Fitting a nanobody to a basic face of a Vibrio DUF3024 protein

A surface that mixes lysines and arginines with aromatic rings poses an awkward chemical problem. The charged side chains are flexible and comfortable in water, so a binder has to repay the cost of confining them while also fitting the stiffer rings nearby. The target here, a DUF3024 domain-containing protein from Vibrio, presented such a face, built mostly from strands.

The target sequence, which may be one domain of the protein: MISELEWRRITKRAEELCHYRNESVPVAQGKACFDFGETHVVFSKAVFSVDSMHCSHMYDVAKLIFYKDKREWRLFVRRLSTNNEQPEWKPHTSTPRSQDPIQLIELIEKDKEECIWV

The starting binder, a nanobody (VHH): EVKLVESGGGLVQPGGSLRLSCAASGFTFSINEMGWYRQTPGKQRDLVADIDDDGNTYYGDSVKGRFTISRDNTKNTVYLQMNSLKPEDTAVYYCAAENYNLDGEAYWGQGTQVTVSS

Predicted structure:
């Protein structure tokens, strides 16, 4: 089970990730944000057009899911489909699962393989 | 809707073998991962083995070297070859299937009983 204290750790770390990324990356490349539910955290990129007051695109880039029946966290990265609007999620190549969700958030932040925030 | 039907359970002597099968049907999407879990009364459901659509396998420590998971993509069927069975392998064995685009929910079969006793 995921305790309230553990959720506070997770969401605080996700907030830190978004904060640091948004300070170092130009707005034109998108703003990092996240959302969460009972068993998941989704990281997204908000992209704005300079020419439009309403042109805003949200792209999910990574998600963490807690599998209660398997008692583990899984890390997925988004692969865009070129011929339809449905997202395609794939396990992270080097670290698809962990018992420590903070480790997975650190992987998302560092993005050493350059496959998450592209 | 995805349905999972297990078969191959039964009573077997210690040191014996069984082969479990699980057929998936009714799906309109890829099944990314299939696996076997087992549960004894009063205990949590434990991973036995899983296999993804690339053929990567993972085994629980108590079954490594004795059990082999395999998958037949042409029949949408996963198999568990169980050799050198011990009384502690007695449990209800459940098949599980997962699509990575469905919010982390797994589909479960009804289970098949395996009993290892003389």
């Amino acid at each position: 089970m995921i305790s309230e204290l553990e959720w506070r750790r997770i969401t605080k770390r996700a907030e830190e990730l978004c904060h640091y990324r948004n300070e170092s990356v130009p707005v034109a490349q998108g703003k990092a944000c996240f959302d969460f539910g009972e068993t998941h955290v989704v990281f997204s990129k908000a992209v704005f057009s300079v020419d439009s007051m309403h042109c805003s695109h949200m792209y999910d880039v990574a998600k963490l899911i807690f599998y209660k029946d398997k008692r583990e966290w899984r890390l997925f990265v988004r692969r865009l489909s070129t011929n339809n609007e449905q997202p395609e999620w794939k396990p992270h190549t080097s670290t698809p699962r962990s018992q420590d969700p903070i480790q997975l958030i650190e992987l998302i932040e560092k993005d050493k393989e350059e496959c998450i925030w592209v | 809707e995805v349905k999972l039907v297990e078969s191959g359970g039964g009573l077997v002597q210690p040191g014996g073998s069984l082969r479990l099968s699980c057929a998936a049907s009714g799906f309109t999407f890829s099944i990314n991962e299939m696996g076997w879990y087992r549960q004894t009364p009063g205990k949590q459901r434990d991973l036995v083995a899983d296999i993804d659509d690339d053929g990567n396998t993972y085994y629980g420590d108590s079954v490594k070297g004795r059990f082999t998971i395999s998958r037949d993509n042409t029949k949408n069927t996963v198999y568990l070859q169980m050799n050198s069975l011990k009384p502690e392998d007695t449990a209800v064995y459940y098949c599980a299937a997962e699509n990575y685009n469905l919010d982390g929910e797994a589909y479960w079969g009804q289970g098949t009983q395996v009993t290892v006793s003389s």

All structures and binding outcomes below were predicted by computer, and none was measured. Residues are numbered sequentially along each chain, without an antibody numbering scheme. Each mutant was made from the best design so far, the incumbent, and compared with it.

The first mutant, Tyr100Arg in the binder's CDR3 loop, gave a predicted loss. It traded an aromatic ring for a positive charge, plausibly unwelcome near a basic surface. Neither it nor the starting design could be placed reliably on the target, however, so no contacts supported that reading.

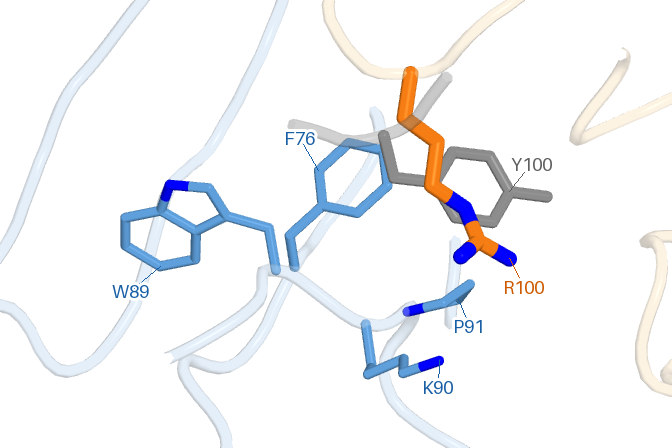
Tyr100Arg is shown with the old side chain in gray, the new one in orange, and target residues Phe76, Trp89, Lys90 and Pro91 in blue. Only one of the repeated predictions is pictured each time, with dashes for its possible hydrogen bonds; the text follows the consensus of the predictions, so the two can differ.

Tyr100Val also led to a predicted loss, again with an uncertain placement. Valine is uncharged, so added charge could not account for both results, and removal of the tyrosine may have been the shared cost.

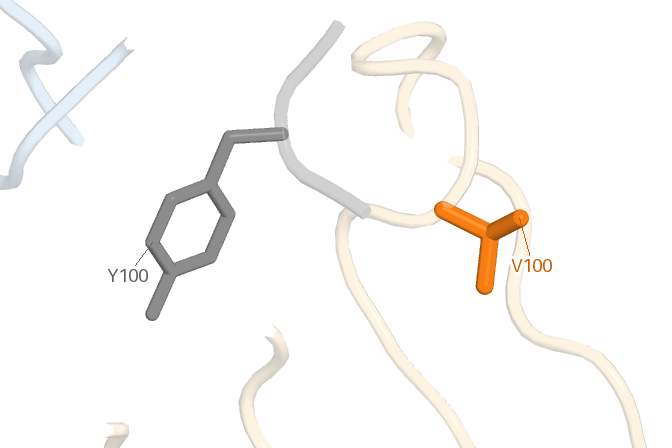
Tyr100Val is shown with the old binder laid onto the new pose and no target residue near enough to draw.

Pairing Glu33Pro in CDR1 with Asn101Ser in CDR3 produced a predicted loss. Proline removed an acid and restricted the backbone, while serine shortened a polar side chain. No dependable complex emerged, and neither edit could be singled out.

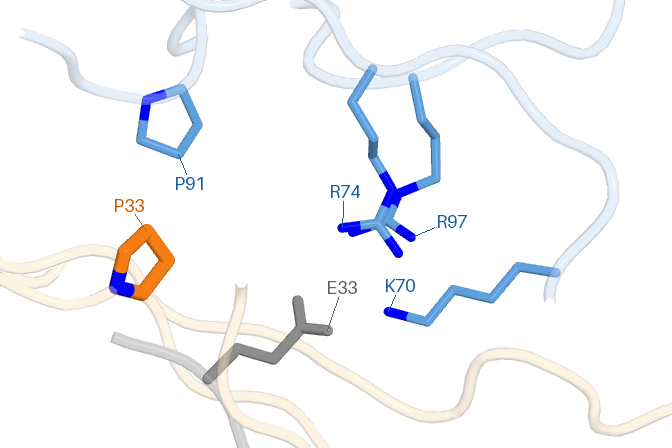
Glu33Pro is shown with target residues Lys70, Arg74, Pro91 and Arg97.

Two CDR2 edits, Asp50Asn and Tyr58Phe, together brought a predicted loss. They largely preserved shape while removing a charge and a hydroxyl, respectively. The binding geometry remained unresolved.

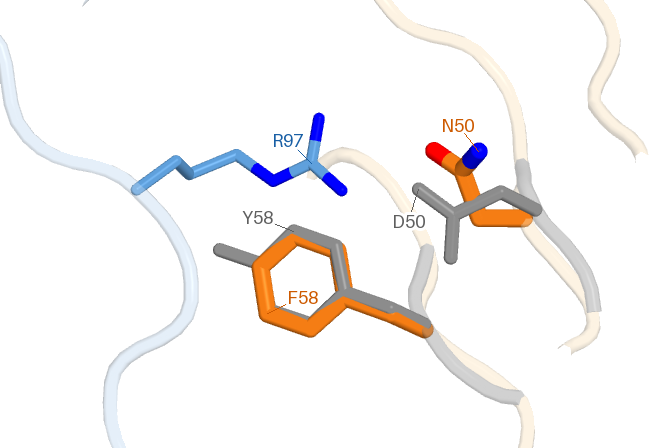
Asp50Asn and Tyr58Phe are shown with target Arg97, the old binder laid onto the new pose.

Glu33Asp came out as a predicted loss. The charge stayed on a side chain one carbon shorter, which suggested that reach mattered, although there were no trustworthy contacts to check.

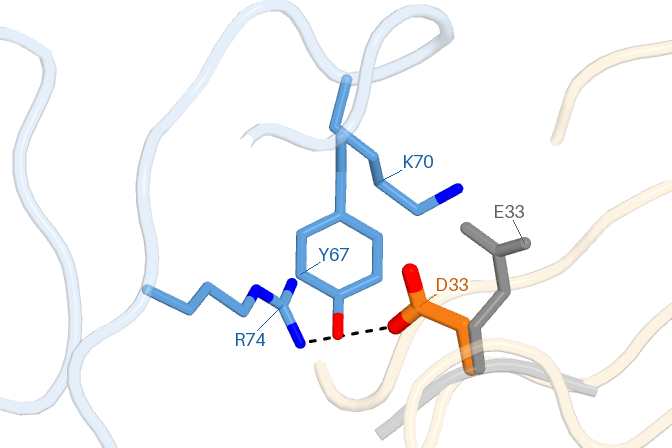
Glu33Asp is shown with target Tyr67, Lys70 and Arg74, the old binder laid onto the new pose.

Combining Glu33Asp with Gly104Ser in CDR3 likewise meant a predicted loss. Giving the flexible glycine a small side chain did not make up for the shorter acid or settle the placement. The starting design remained the incumbent.

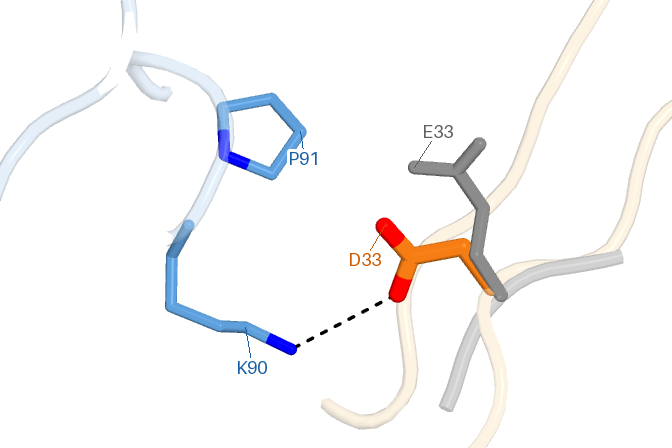
Glu33Asp is shown with target Lys90 and Pro91, the old binder laid onto the new pose.

Ala106Ser in CDR3 delivered a large predicted gain and became the incumbent. With one added hydroxyl, the nanobody took up a well-defined position on the target. The serine itself only grazed target Tyr67 and Lys70, so its direct contacts did not explain the size of the gain. It may have favored a loop shape that let other residues engage.

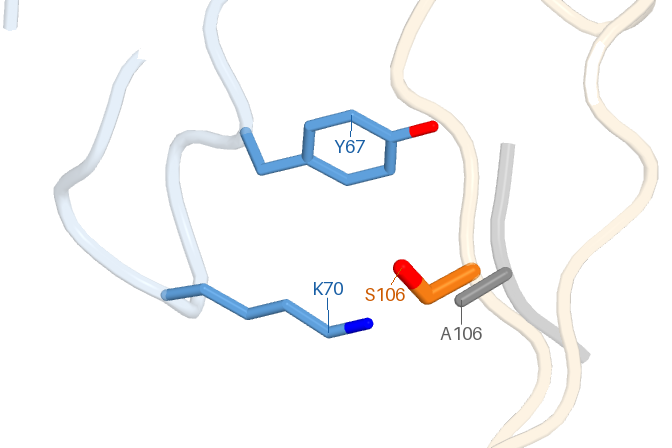
Ala106Ser is shown with target Tyr67 and Lys70.

On this background, Asp50Asn alone caused a large predicted loss. Binder Asp50 had formed salt bridges with target Arg74 and Arg97 and rested against the latter. Asparagine is nearly the same size but neutral, and with it the complex was no longer well defined. The negative charge was probably what those arginines needed.

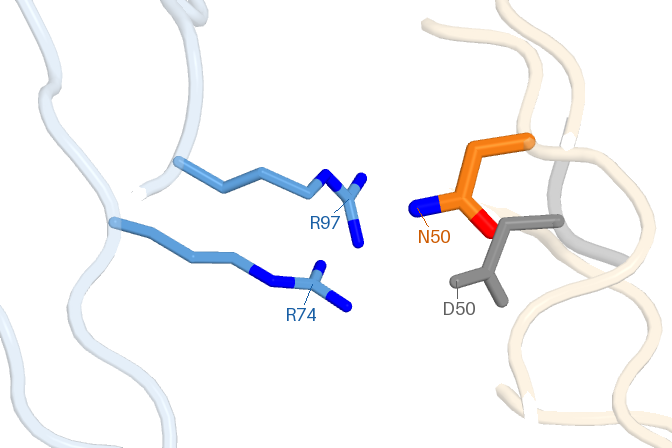
Asp50Asn is shown with target Arg74 and Arg97.

Asp103Ile in CDR3 left predicted binding essentially unchanged and was not kept. The aspartate had made a salt bridge to target Lys63 and a backbone hydrogen bond to Thr39, and had lain against His40. Isoleucine retained only the His40 contact. Elsewhere, binder Glu98 gained a hydrogen bond to target Tyr67, and binder Tyr58 lost its packing against target Pro96. The charge at 103 therefore appeared replaceable.

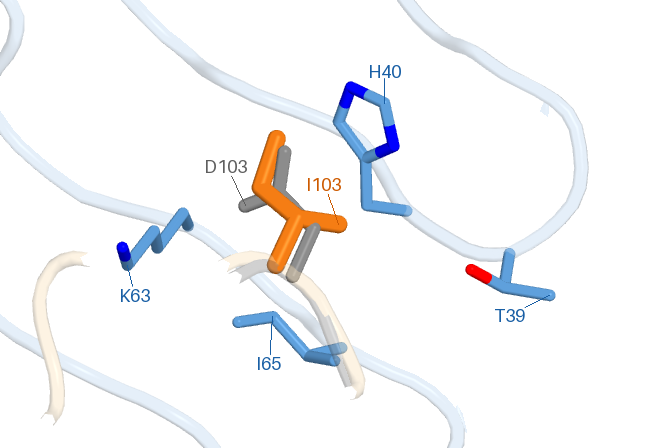
Asp103Ile is shown with target Thr39, His40, Lys63 and Ile65.

Asp103Phe with Ser106Asn resulted in a large predicted loss. The binder lost its reliable placement, leaving no new contacts to interpret. The bulkier residue at 106 was a reasonable suspect, given the earlier sensitivity there, but this mutant did not separate the edits.

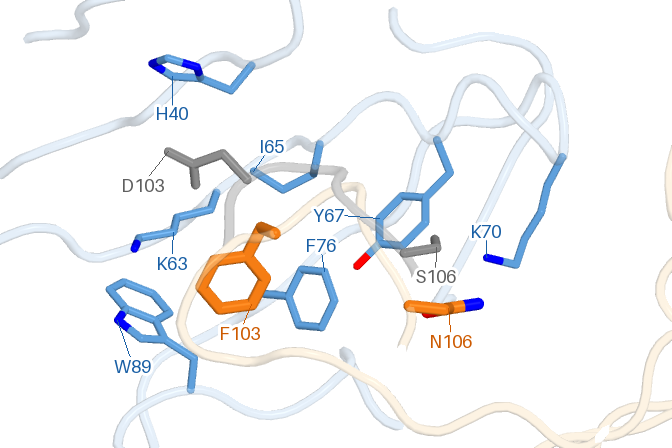
Asp103Phe and Ser106Asn are shown with target residues including His40, Lys63, Tyr67 and Lys70.

The neighboring CDR3 edits Leu102Trp and Asp103Phe yielded a predicted gain, and both were carried forward. Leucine had made no consistent contact, whereas tryptophan brushed target Lys63 and Ile65. Phenylalanine gave up the salt bridge to target Lys63 but kept the Thr39 backbone hydrogen bond and the packing against His40. Binder Glu33 also lost its salt bridge to target Lys70. Added aromatic surface may have outweighed those costs, though neither edit could be credited alone.

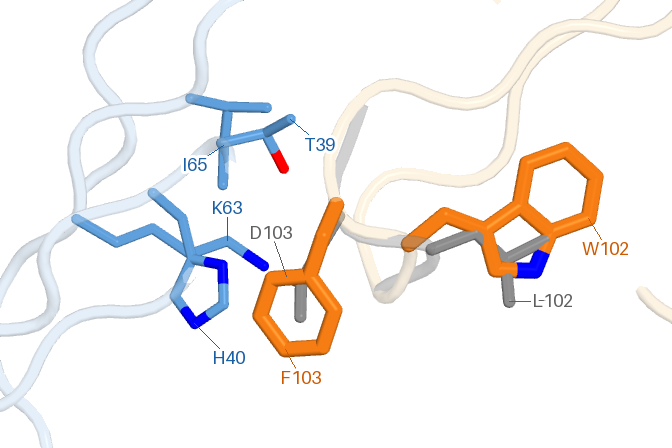
Leu102Trp and Asp103Phe are shown with target Thr39, His40, Lys63 and Ile65.

Gly104Gln with Ser106Thr registered a predicted loss. In the incumbent, binder Ser106 now hydrogen-bonded to target Lys70, but threonine only skimmed that lysine and Tyr67. Gly104 had lightly touched target Ile65, Phe66 and Tyr67. Glutamine instead bonded to target Thr39, while binder Phe103 lost its backbone bond there. New links from binder Glu33 and Tyr37 to target Lys70 apparently did not compensate.

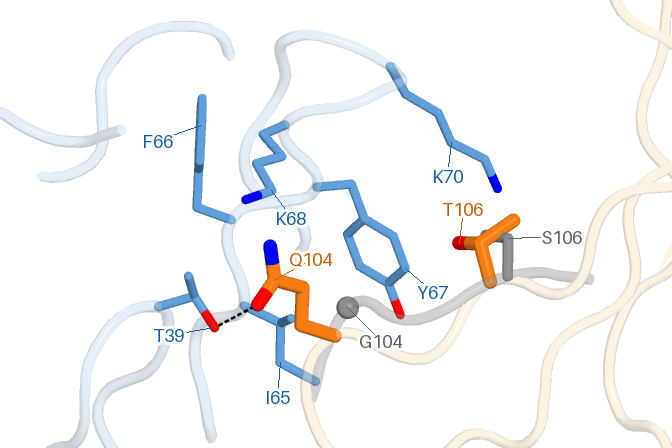
Gly104Gln and Ser106Thr are shown with target residues including Thr39, Ile65, Tyr67 and Lys70.

For Tyr58Ile with Phe103His, the predicted loss was large. The binder's tyrosine had lain against target Pro96 and Arg97, while isoleucine scarcely reached Arg97. Histidine kept the backbone bond to target Thr39 but not the packing against His40. Thinner packing at either site could have been responsible, despite a new hydrogen bond from binder Tyr37 to target Lys70.

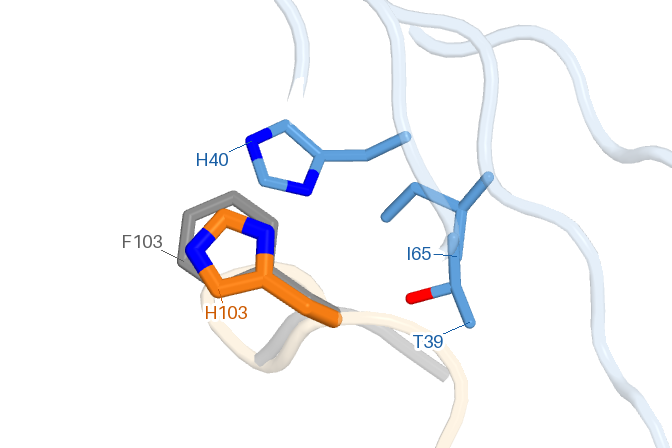
Phe103His is shown with target Thr39, His40 and Ile65.

Asp50Ile gave a large predicted loss. A hydrocarbon side chain could not replace the salt bridges to target Arg74 and Arg97, and the placement became uncertain. Polar and nonpolar neutral replacements had now fared alike, strengthening the case for charge.

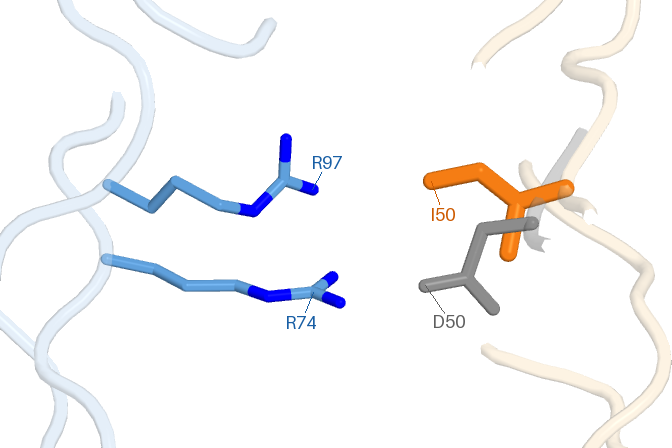
Asp50Ile is shown with target Arg74 and Arg97.

With Tyr100Ile came another large predicted loss. Binder Tyr100 had nestled against target Phe76, Trp89 and Pro91 and made a backbone hydrogen bond with Lys63, whereas the mutant had no dependable binding geometry. Together with the arginine and valine results, this suggested that the patch needed a broad ring and that hydrophobicity alone was insufficient.

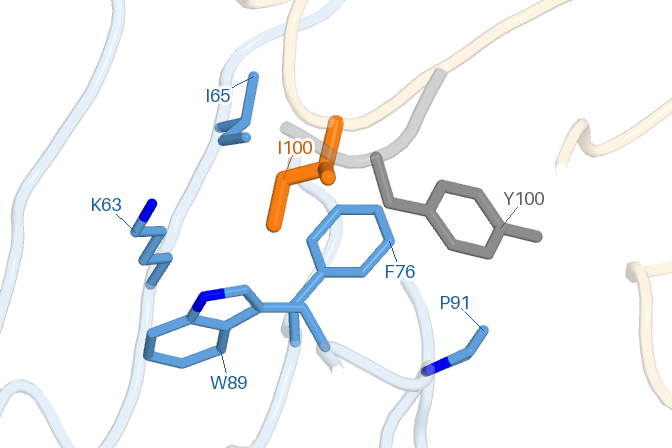
Tyr100Ile is shown with target Lys63, Ile65, Phe76, Trp89 and Pro91.

Asp53Glu in CDR2, together with Gly104Glu, produced a large predicted loss. The longer acid at 53 kept the salt bridge to target Lys90, but Glu104 found no stable partner. Binder Phe103 again lost its backbone bond to target Thr39, although it gained contact with Lys63. Binder Tyr37 and Glu98 added hydrogen bonds to target Lys70 and Tyr67, respectively. As with glutamine, a side chain at 104 may have distorted the loop, but that edit was not isolated.

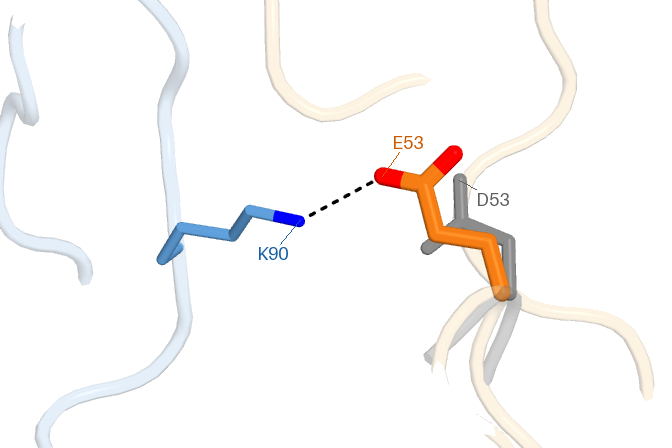
Asp53Glu is shown with target Lys90.

Ser106Asp led to a large predicted loss. Serine had hydrogen-bonded to target Lys70, and an acid might seem a natural partner for lysine, yet the complex became poorly defined. Since alanine had also fared much worse than serine, the position seemed to call for a small, neutral hydroxyl group.

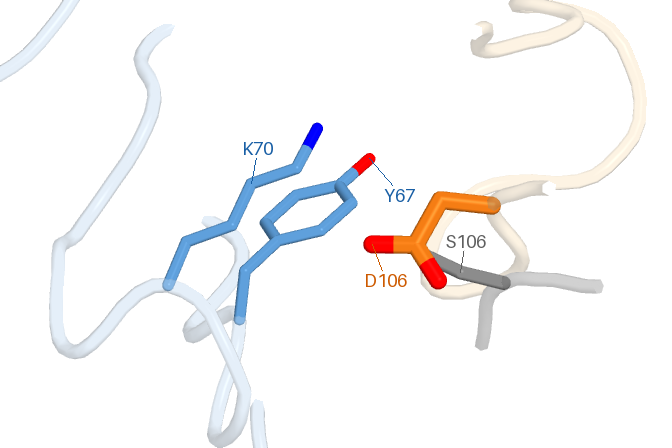
Ser106Asp is shown with target Tyr67 and Lys70.

Glu98Asp in CDR3 brought a predicted gain and was kept. Glutamate had leaned on target Tyr67 and formed salt bridges with Lys70 and Arg74. Aspartate gave up those bridges but stayed against Tyr67 and hydrogen-bonded to it, while binder Glu33 regained its bridge to target Lys70. The shorter side chain may have let the acids share out their partners with less crowding.

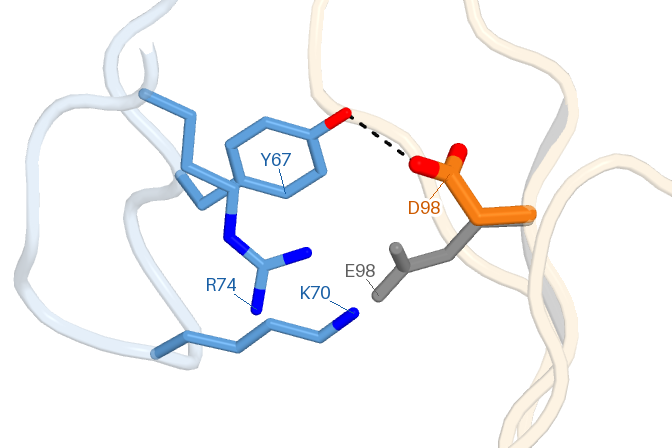
Glu98Asp is shown with target Tyr67, Lys70 and Arg74.

That mutant was the best design overall, carrying Glu98Asp, Leu102Trp, Asp103Phe and Ala106Ser. It represented a large predicted gain over the start, with an interface modelled at moderate confidence.

Its sequence: EVKLVESGGGLVQPGGSLRLSCAASGFTFSINEMGWYRQTPGKQRDLVADIDDDGNTYYGDSVKGRFTISRDNTKNTVYLQMNSLKPEDTAVYYCAADNYNWFGESYWGQGTQVTVSS

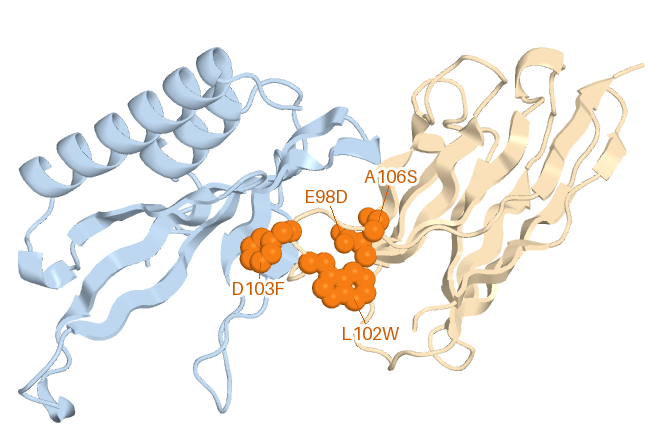
The final complex is shown with the target in pale blue, the binder in pale orange, and side chains that differ from the start as orange spheres.

Against this target, the predictions favored acids placed precisely opposite the basic side chains. Binder Asp50 paired with target Arg74 and Arg97, and binder Glu33 reached those arginines and Lys70. In the final model, binder Asp53 and Asp54 met target Arg79, while the short acid at 98 suited target Tyr67. The binder's framework also took part, though it was never edited: Gln44, Arg45 and Asp46 engaged target Arg71, Tyr37 met target Lys70 and Arg74, and Trp108 met target Asp69 and Lys70.

Around those charges, the predictions favored rings on the binder: Tyr100 against target Phe76, Trp89 and Pro91 and, on evidence from paired edits, Tyr58 against target Pro96 and Arg97, and Trp102 with Phe103 near target Lys63 and His40. They also favored serine at 106 and, less certainly, glycine at 104. The changes to avoid were neutralizing Asp50, shortening Glu33, removing the ring at 100, and putting larger side chains at 104 or 106, even acidic ones that seemed to match the target's charge.